Target, the regulatory protein RecX from Bacteroidota: MDQHAQTYETALHKAASYCSLAERCISELKEKLNKWKVDESDQHKIIDYLIQEKYIDEKRFATAYAKDKFRYNKWGKIKISYQLNLKQINKDIIEHALKAIDDDEYNALILRLAKDKLKKIAFKSEHEKKGKLARFLSGKGFENEMIYKVLEELDFRNN

Starting binder: NIIEVDIEPNLLTKSATFETDDPELRRGLEAALAALPPGAPIGEIAYALRQAIRERRRSIAGTGRRIRVRVRAISEPQ

A model of the two together, with the target as the first chain:
């Protein structure tokens, strides 16, 4: 089979450009290569080259993703982990990326979100208050253990 | 406005240069390049430059400042 230099070289340039614009993971790159109708053999060569040259680094991608989603989208680790899994990131890499979030900052965010939410909710009892806060924080992707730890801390400070 | 960094995928040479009208971004980009080990892969160079641009964009968020940056690389938009 004749392999056009234009097809491989053109696809490589497009893929490198795509990865230069933002952090990309392998699954995103593969979707683009499929849309561009790049054959499987060339796809493997392109992906291997881009990994070798660090255009793609899934540990770097996952770490940046986790930090950004935590800091700017206010997501808990459960939601971050779920989204990284949808992107087909290896579990070991996900665990590494989640460890890049500072524990004290993580707890502080949960507390700040709880305090801000408390200002905006109506409740008739302490039980209802905690239930509404827990549901809100769970929806942001925070672990139940951490949620209850923070809610106990809220009771202490209010006393 | 900050323009996204496009790094030319030069398979034989691994270089990037930049122009910007903002002295703080220039210092950030220069610092990012200086922090890289000799012979760093071009993808790590692209990453370091993107991070510097992102940091500067966030530091001026809400100020109304507009900054231009161009990196000498492949500038093919999606």
């Amino acid at each position: 089979m004749d392999q056009h230099a234009q097809t491989y070289e053109t696809a490589l340039h497009k893929a490198a450009s795509y990865c230069s614009l933002a952090e990309r993971c392998i699954s995103e790159l593969k979707e683009k290569l499929n849309k561009w109708k790049v054959d499987e053999s060339d796809q493997h060569k392109i992906i291997d080259y881009l990994i070798q040259e660090k255009y793609i680094d899934e540990k770097r991608f996952a770490t940046a993703y986790a930090k950004d989603k935590f800091r700017y989208n206010k997501w808990g680790k459960i939601k971050i982990s779920y989204q990284l899994n949808l992107k087909q990131i290896n579990k070991d890499i996900i665990e590494h990326a989640l460890k890049a979030i500072d524990d004290d900052e993580y707890n502080a965010l949960i507390l700040r979100l709880a305090k801000d939410k408390l200002k905006k909710i109506a409740f008739k009892s302490e039980h209802e208050k905690k239930g509404k806060l827990a549901r809100f924080l769970s929806g942001k992707g925070f672990e139940n253990e951490m949620i209850y730890k923070v809610l106990e801390e809220l009771d202490f400070r209010n006393n | 406005n900050i323009i996204e960094v496009d790094i030319e995928p030069n398979l034989l040479t691994k270089s990037a240069t930049f122009e910007t009208d903002d002295p703080e971004l220039r210092r950030g980009l220069e610092a990012a390049l200086a922090a890289l080990p000799p012979g760093a892969p071009i993808g790590e160079i692209a990453y370091a430059l993107r991070q510097a641009i992102r940091e500067r964009r966030r530091s001026i968020a809400g100020t109304g400042r507009r900054i231009r940056v161009r990196v000498r690389a492949i500038s093919e938009p999606q």

The structures and binding effects described here may be plausible, but all are computed and none has been measured.

The first trial changes the binder's isoleucine 42 to phenylalanine, glycine 43 to glutamate and arginine 50 to methionine, all in its second helix. Ile42 rests against target Tyr55, and Gly43 forms a backbone-to-backbone hydrogen bond with target Glu53. Arg50 lies against target Ser20 and Ala22, bonds to the Ser20 backbone and forms a salt bridge with Glu23. The variant ranks far worse, so the starting binder remains the working design. No reliable binding mode emerges. Methionine cannot supply arginine's polar contacts, and glutamate would bring a negative charge close to target Glu53, but the causes cannot be separated.

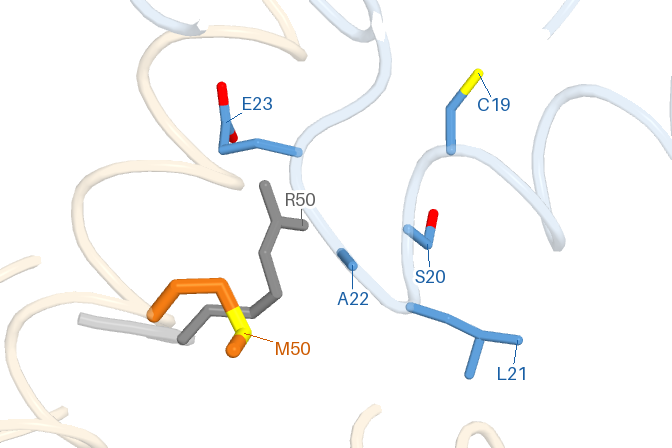
Arginine 50 to methionine, overlaid on the earlier pose beside target Cys19 to Glu23, with the old side chain gray, the new one orange and the target's residues blue. Here and below, any dashes link polar atoms that lie close in one sampled model; the text goes by what most predictions agree on, which may be fewer bonds.

The second trial replaces aspartate 6 with threonine and isoleucine 7 with lysine in the first strand, and terminal glutamine 78 with tyrosine. Only Ile7 has a steady contact, with target Ser20. The ranking is essentially unchanged, and the replacements are not kept. None of the new residues holds a contact, which suggests that the one made by Ile7 is dispensable.

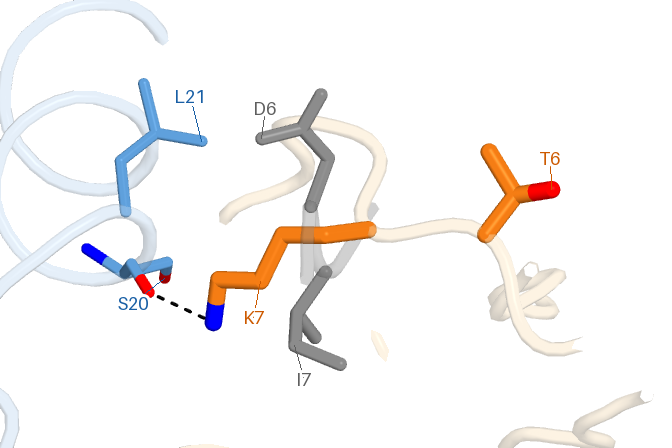
Isoleucine 7 to lysine and aspartate 6 to threonine near target Ser20 and Leu21, with the old binder overlaid on the new pose.

Next come lysine 14 to leucine, arginine 58 to glycine and glutamate 76 to serine. Lys14, in the second strand, pairs with target Glu53, helical Arg58 grazes target Tyr72, and Glu76 has no steady partner. The combination is computed to be unfavorable. The binder's placement becomes uncertain, perhaps because leucine removes the salt bridge or because glycine loosens the helix.

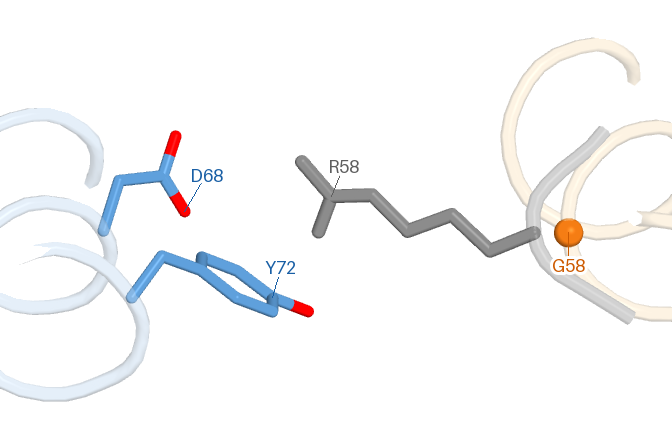
Arginine 58 to glycine, with target Asp68 and Tyr72.

In the fourth trial, valine 5 becomes serine, aspartate 6 isoleucine and arginine 50 asparagine. Val5 brushes target Leu21, Asp6 is free, and Arg50 makes its contacts with target Ser20, Ala22 and Glu23. The variant ranks about level and is set aside. Asn50 keeps the hydrogen bond to the Ser20 backbone but gives up the salt bridge, while binder Ile6 and Ala46 settle against Ser20. That packing may compensate, as may the removal of a positive charge near target Arg60.

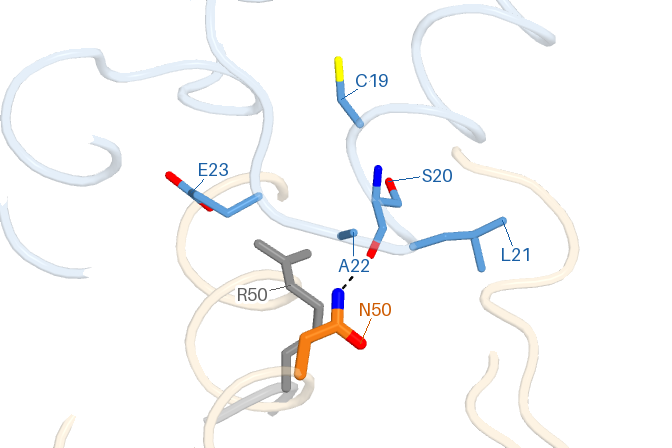
Arginine 50 to asparagine, beside target Cys19 to Glu23.

The fifth trial takes asparagine 1 to aspartate, aspartate 21 to arginine and isoleucine 42 to leucine. The first two sit in loops without steady target contacts, and Ile42 lies on target Tyr55. The result is a large predicted gain, and this becomes the working design. Leu42 still meets Tyr55. Elsewhere, binder Ala46 reaches target Ser20, Arg50 bonds to the backbone of target Cys19, and Val69 meets target Leu21. Leucine's different branching may seat the helix better, although the two charge changes could also contribute.

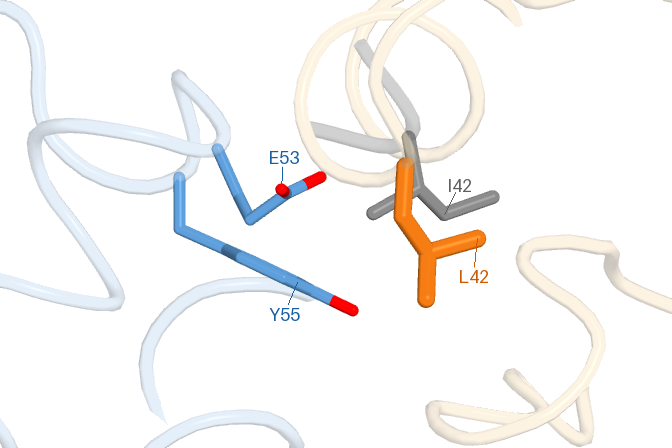
Isoleucine 42 to leucine, with target Glu53 and Tyr55.

The sixth trial combines glutamate 4 to aspartate, glutamate 44 to glutamine and isoleucine 74 to threonine. Glu4 has no steady contact, Glu44 in the second helix leans on target Lys54, and Ile74 in the third strand skims target His13. This set ranks much worse. Gln44 only brushes target Glu53 and Lys54. Thr74 moves against His13, but binder Val71 and Ala73 lose their contacts with target Ser17, and Ser75 loses its hydrogen bond to His13. A looser third strand may account for the loss.

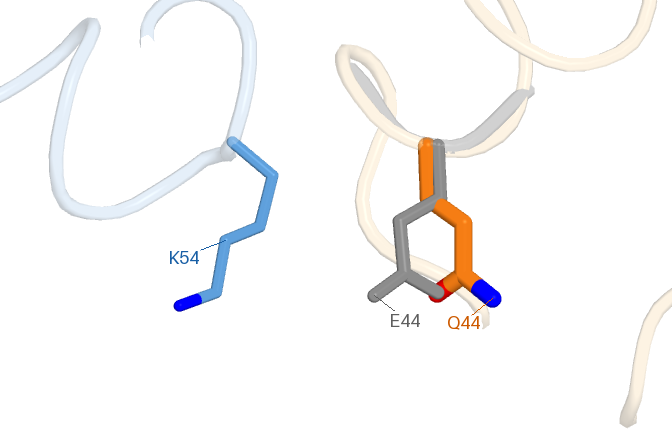
Glutamate 44 to glutamine, beside target Lys54.

Leucine 11 to phenylalanine, glutamate 44 to lysine and serine 75 to methionine make up the seventh trial. Leu11, in a loop, nestles against target Leu12, His13 and Ala16, Glu44 touches target Lys54, and Ser75 hydrogen-bonds to target His13. A large predicted loss follows. Phe11 keeps Ala16 but trades its other partners for target Tyr49, Met75 touches His13 without the bond, and Lys44 gains a backbone bond to target Glu53. Binder Ala46 leaves target Ser20, and Ala73 loses its backbone bond to target Ser17. The larger side chains may push the binder out of position.

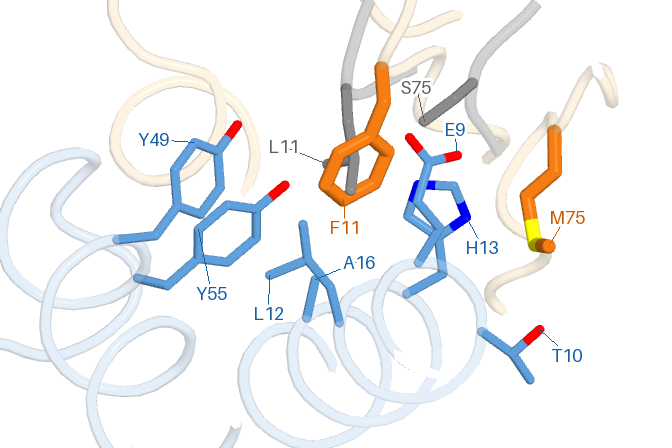
Leucine 11 to phenylalanine and serine 75 to methionine, among target residues including Leu12, His13, Ala16 and Tyr49.

The eighth trial changes lysine 14 to arginine, arginine 50 to lysine and valine 71 to isoleucine. The two basic residues pair with target Glu53 and Glu23, respectively, and Val71 covers target Ser17, Ser20 and Leu21. The changes are computed to be strongly unfavorable. Both salt bridges survive, but Lys50 lacks the bond to the Ser20 backbone, Ile71 and Ala73 lose their links to Ser17, and Leu11 withdraws from target Leu12 and Ala16. Shape appears to matter here even when charge is preserved.

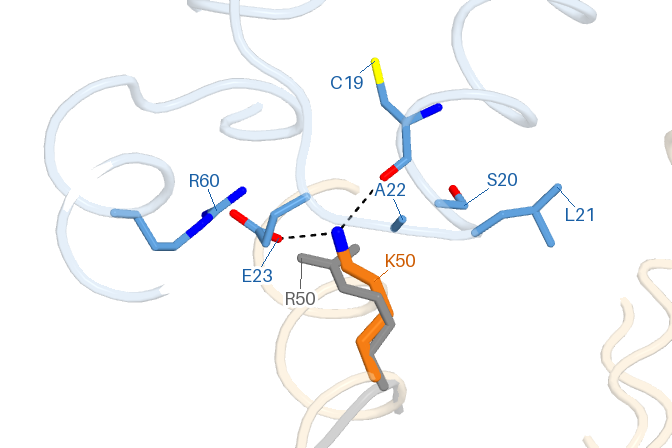
Arginine 50 to lysine, with target Cys19 to Glu23 and Arg60.

Within the second helix, the ninth trial turns leucine 42 to methionine, glycine 43 to alanine and arginine 54 to aspartate. These residues respectively touch target Tyr55, bond to the Glu53 backbone and pair with Asp68. The variant ranks far worse. It has no dependable placement on the target. Asp54 would face a like charge, and even alanine's methyl group might crowd the close backbone approach at position 43.

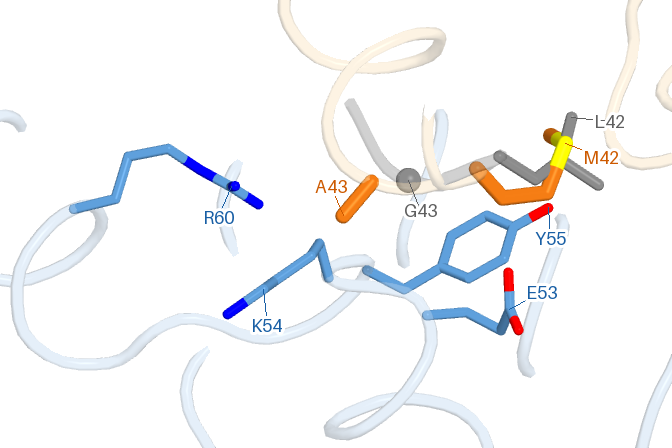
Glycine 43 to alanine and leucine 42 to methionine, overlaid on the earlier pose with target Glu53, Lys54, Tyr55 and Arg60.

The tenth trial replaces glutamate 44 with glutamine, tyrosine 47 with threonine and valine 71 with leucine. Glu44 contacts target Lys54, Tyr47 lies against target Arg60, and Val71 sits on target Ser17, Ser20 and Leu21. The predicted loss is large. With the complex unresolved, the cause is uncertain, but threonine offers no ring for Arg60 to lie on, and leucine may be too long for valine's site.

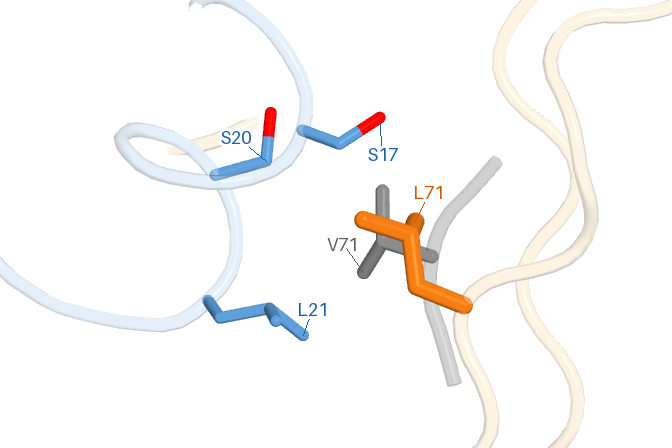
Valine 71 to leucine, with target Ser17, Ser20 and Leu21.

Then come leucine 42 to lysine, glycine 43 to serine and arginine 72 to leucine. Leu42 and Gly43 hold the helix against target Tyr55 and Glu53, while Arg72 in the third strand grazes target Ser17. These replacements rank much worse. No convincing binding mode is found, plausibly because lysine puts a charge into a hydrophobic contact and serine adds bulk where the backbones meet.

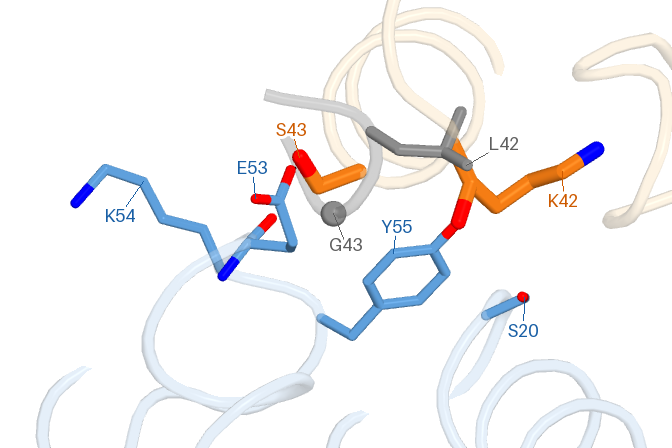
Glycine 43 to serine and leucine 42 to lysine, with target Ser20, Glu53, Lys54 and Tyr55.

In the twelfth trial, alanine 46 becomes isoleucine, arginine 54 tyrosine and alanine 73 leucine. Ala46 touches target Ser20, Arg54 pairs with target Asp68, and Ala73 meets target His13 and bonds through its backbone to Ser17. There is no clear predicted change, and the working design stays. Ile46 extends to target Tyr55, Tyr54 hydrogen-bonds to target Arg71, and Leu73 spreads over target His13, Ala16 and Ser17. However, binder Leu11 loses its packing, and the Asp68 and Ser17 bonds disappear, so gains and losses may cancel.

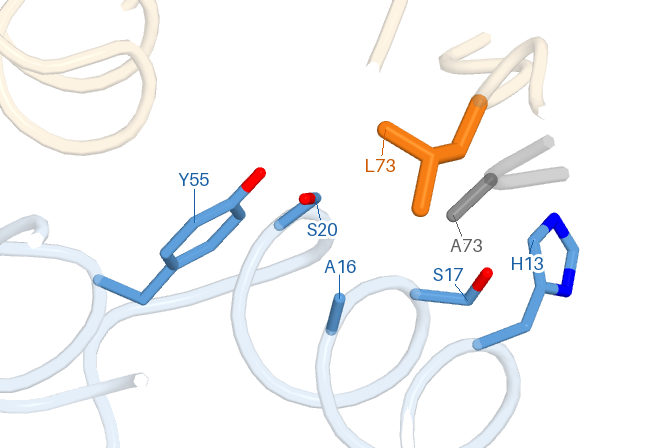
Alanine 73 to leucine, with target His13, Ala16, Ser17, Ser20 and Tyr55.

The thirteenth trial takes leucine 11 to lysine, lysine 14 to proline and arginine 50 to glutamate. Leu11 covers target Leu12, His13 and Ala16, while Lys14 and Arg50 pair with target Glu53 and Glu23. The outcome is computed to be highly unfavorable. The binder has no settled position. Each change is a plausible cause: a charge on a hydrophobic patch, a proline in a strand, and an acid facing Glu23.

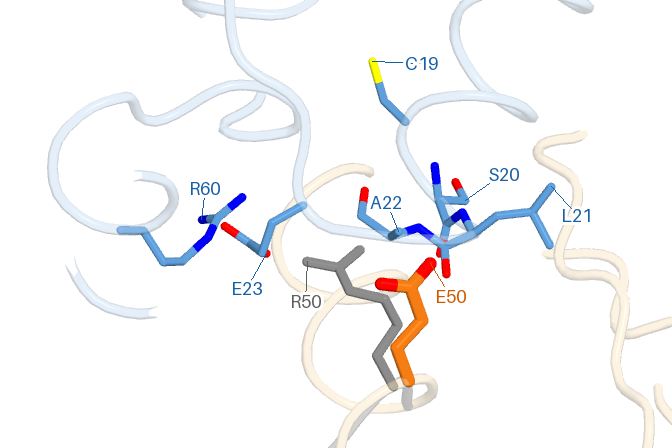
Arginine 50 to glutamate, overlaid on the earlier pose with target Cys19 to Glu23 and Arg60.

Lysine 14 to arginine joins glutamate 44 to glutamine and isoleucine 74 to threonine in the fourteenth trial. The old residues pair with target Glu53, lean on Lys54 and skim His13, respectively. This variant ranks far worse. Arg14 keeps the salt bridge, and Gln44 and Thr74 touch only lightly, but binder Leu11, Val69 and Ala73 lose target Ala16, Leu21 and His13, respectively. Both variants carrying Arg14 loosen Leu11, hinting that the larger side chain shifts the nearby loop.

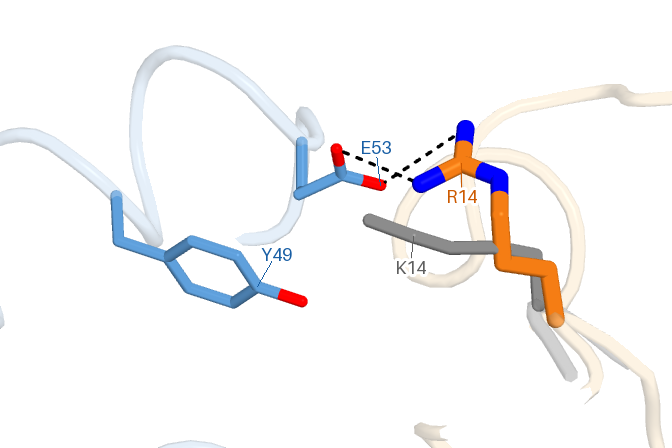
Lysine 14 to arginine, with target Tyr49 and Glu53.

The fifteenth trial changes proline 9 to phenylalanine, glycine 43 to aspartate and tyrosine 47 to histidine. Pro9, in the first strand, brushes target Ser20 and Tyr55, Gly43 bonds to target Glu53, and Tyr47 rests on target Arg60. The result is a predicted loss. The binder adopts a different pose, with Phe9 against target Tyr148 and Phe156 and no steady contacts for Asp43 or His47. Aspartate next to Glu53 may disfavor the original site.

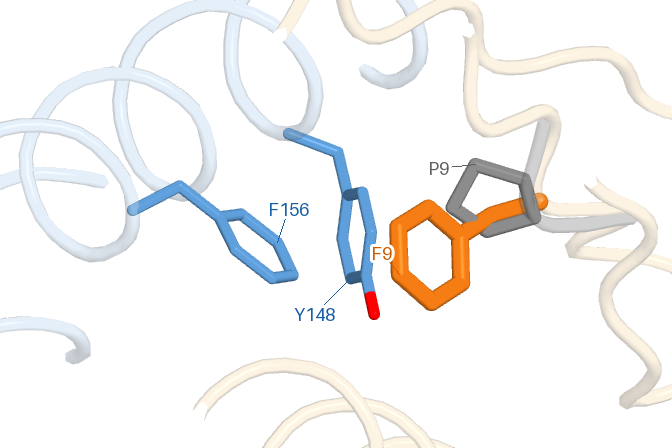
Proline 9 to phenylalanine near target Tyr148 and Phe156, with the old binder overlaid on the new pose.

The sixteenth trial combines proline 9 to methionine, glutamate 44 to glutamine and isoleucine 74 to threonine. Pro9 lightly touches target Ser20 and Tyr55, Glu44 leans on target Lys54, and Ile74 skims target His13. The variant ranks better and becomes the working design. All the new residues make only faint contacts, but binder Leu11 exchanges target His13 for Tyr49, and Ser75 gains a hydrogen bond to target Glu9. Since the same glutamine and threonine also appear in variants that rank far worse, Met9 may be what helps, perhaps by freeing the backbone ahead of Leu11. It is never tried alone, however.

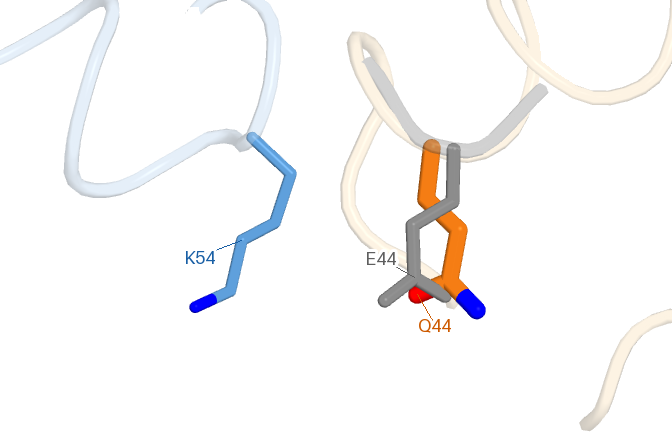
Glutamate 44 to glutamine, next to target Lys54.

The seventeenth trial replaces glutamate 4 with aspartate, serine 59 with arginine and isoleucine 67 with valine, none of which has a steady target contact. The ranking holds about level, and the replacements are not kept. The new residues also lack steady contacts. Asp4 is tolerated here, so the loss in the sixth trial cannot simply be assigned to it.

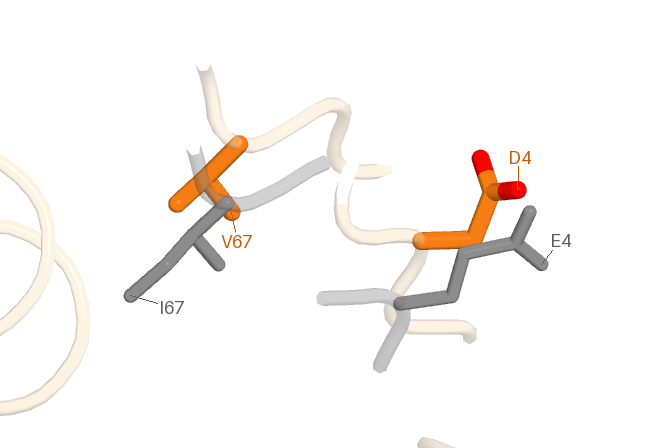
Glutamate 4 to aspartate and isoleucine 67 to valine, with no target residue close enough to be drawn.

The best design overall comes from the sixteenth trial and carries Asp1, Met9, Arg21, Leu42, Gln44 and Thr74. It ranks far better than the start and has a confidently predicted interface.

Final binder: DIIEVDIEMNLLTKSATFETRDPELRRGLEAALAALPPGAPLGQIAYALRQAIRERRRSIAGTGRRIRVRVRATSEPQ

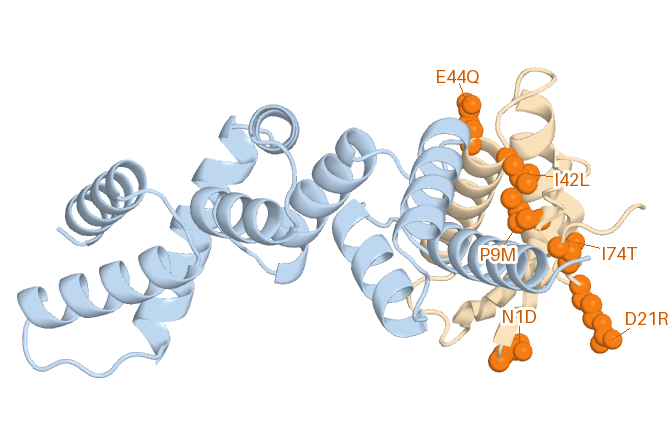
The final complex, with the target pale blue, the binder pale orange and the side chains that differ from the start as orange spheres.

The predictions favor a binder whose second helix fits closely against target Glu53 to Tyr55, with leucine at 42 on Tyr55 and glycine at 43 bonding to the Glu53 backbone. Every variant lacking that glycine ranks worse, though each carries other changes. Farther along, they favor tyrosine at 47 against target Arg60, and a hydrogen-bond donor at 50 for the backbone of target Cys19 and Ser20. Arginine serves there and also pairs with Glu23, while asparagine is tolerated in one combination. Arginine at 54 pairs with target Asp68, although a variant with tyrosine ranks about level.

Along the target helix from Glu9 to Leu21, the predictions favor modest hydrophobic side chains: leucine at binder position 11 and valine at 69 and 71. The backbone at 73 bonds to target Ser17, serine at 75 bonds to target Glu9 and His13, and lysine at 14 pairs with target Glu53. The changes to avoid, as far as combined replacements can show, are any side chain at 43, extra bulk at 11, 14 or 71, charges at 11 or 42, and acids facing target Glu23, Glu53 or Asp68.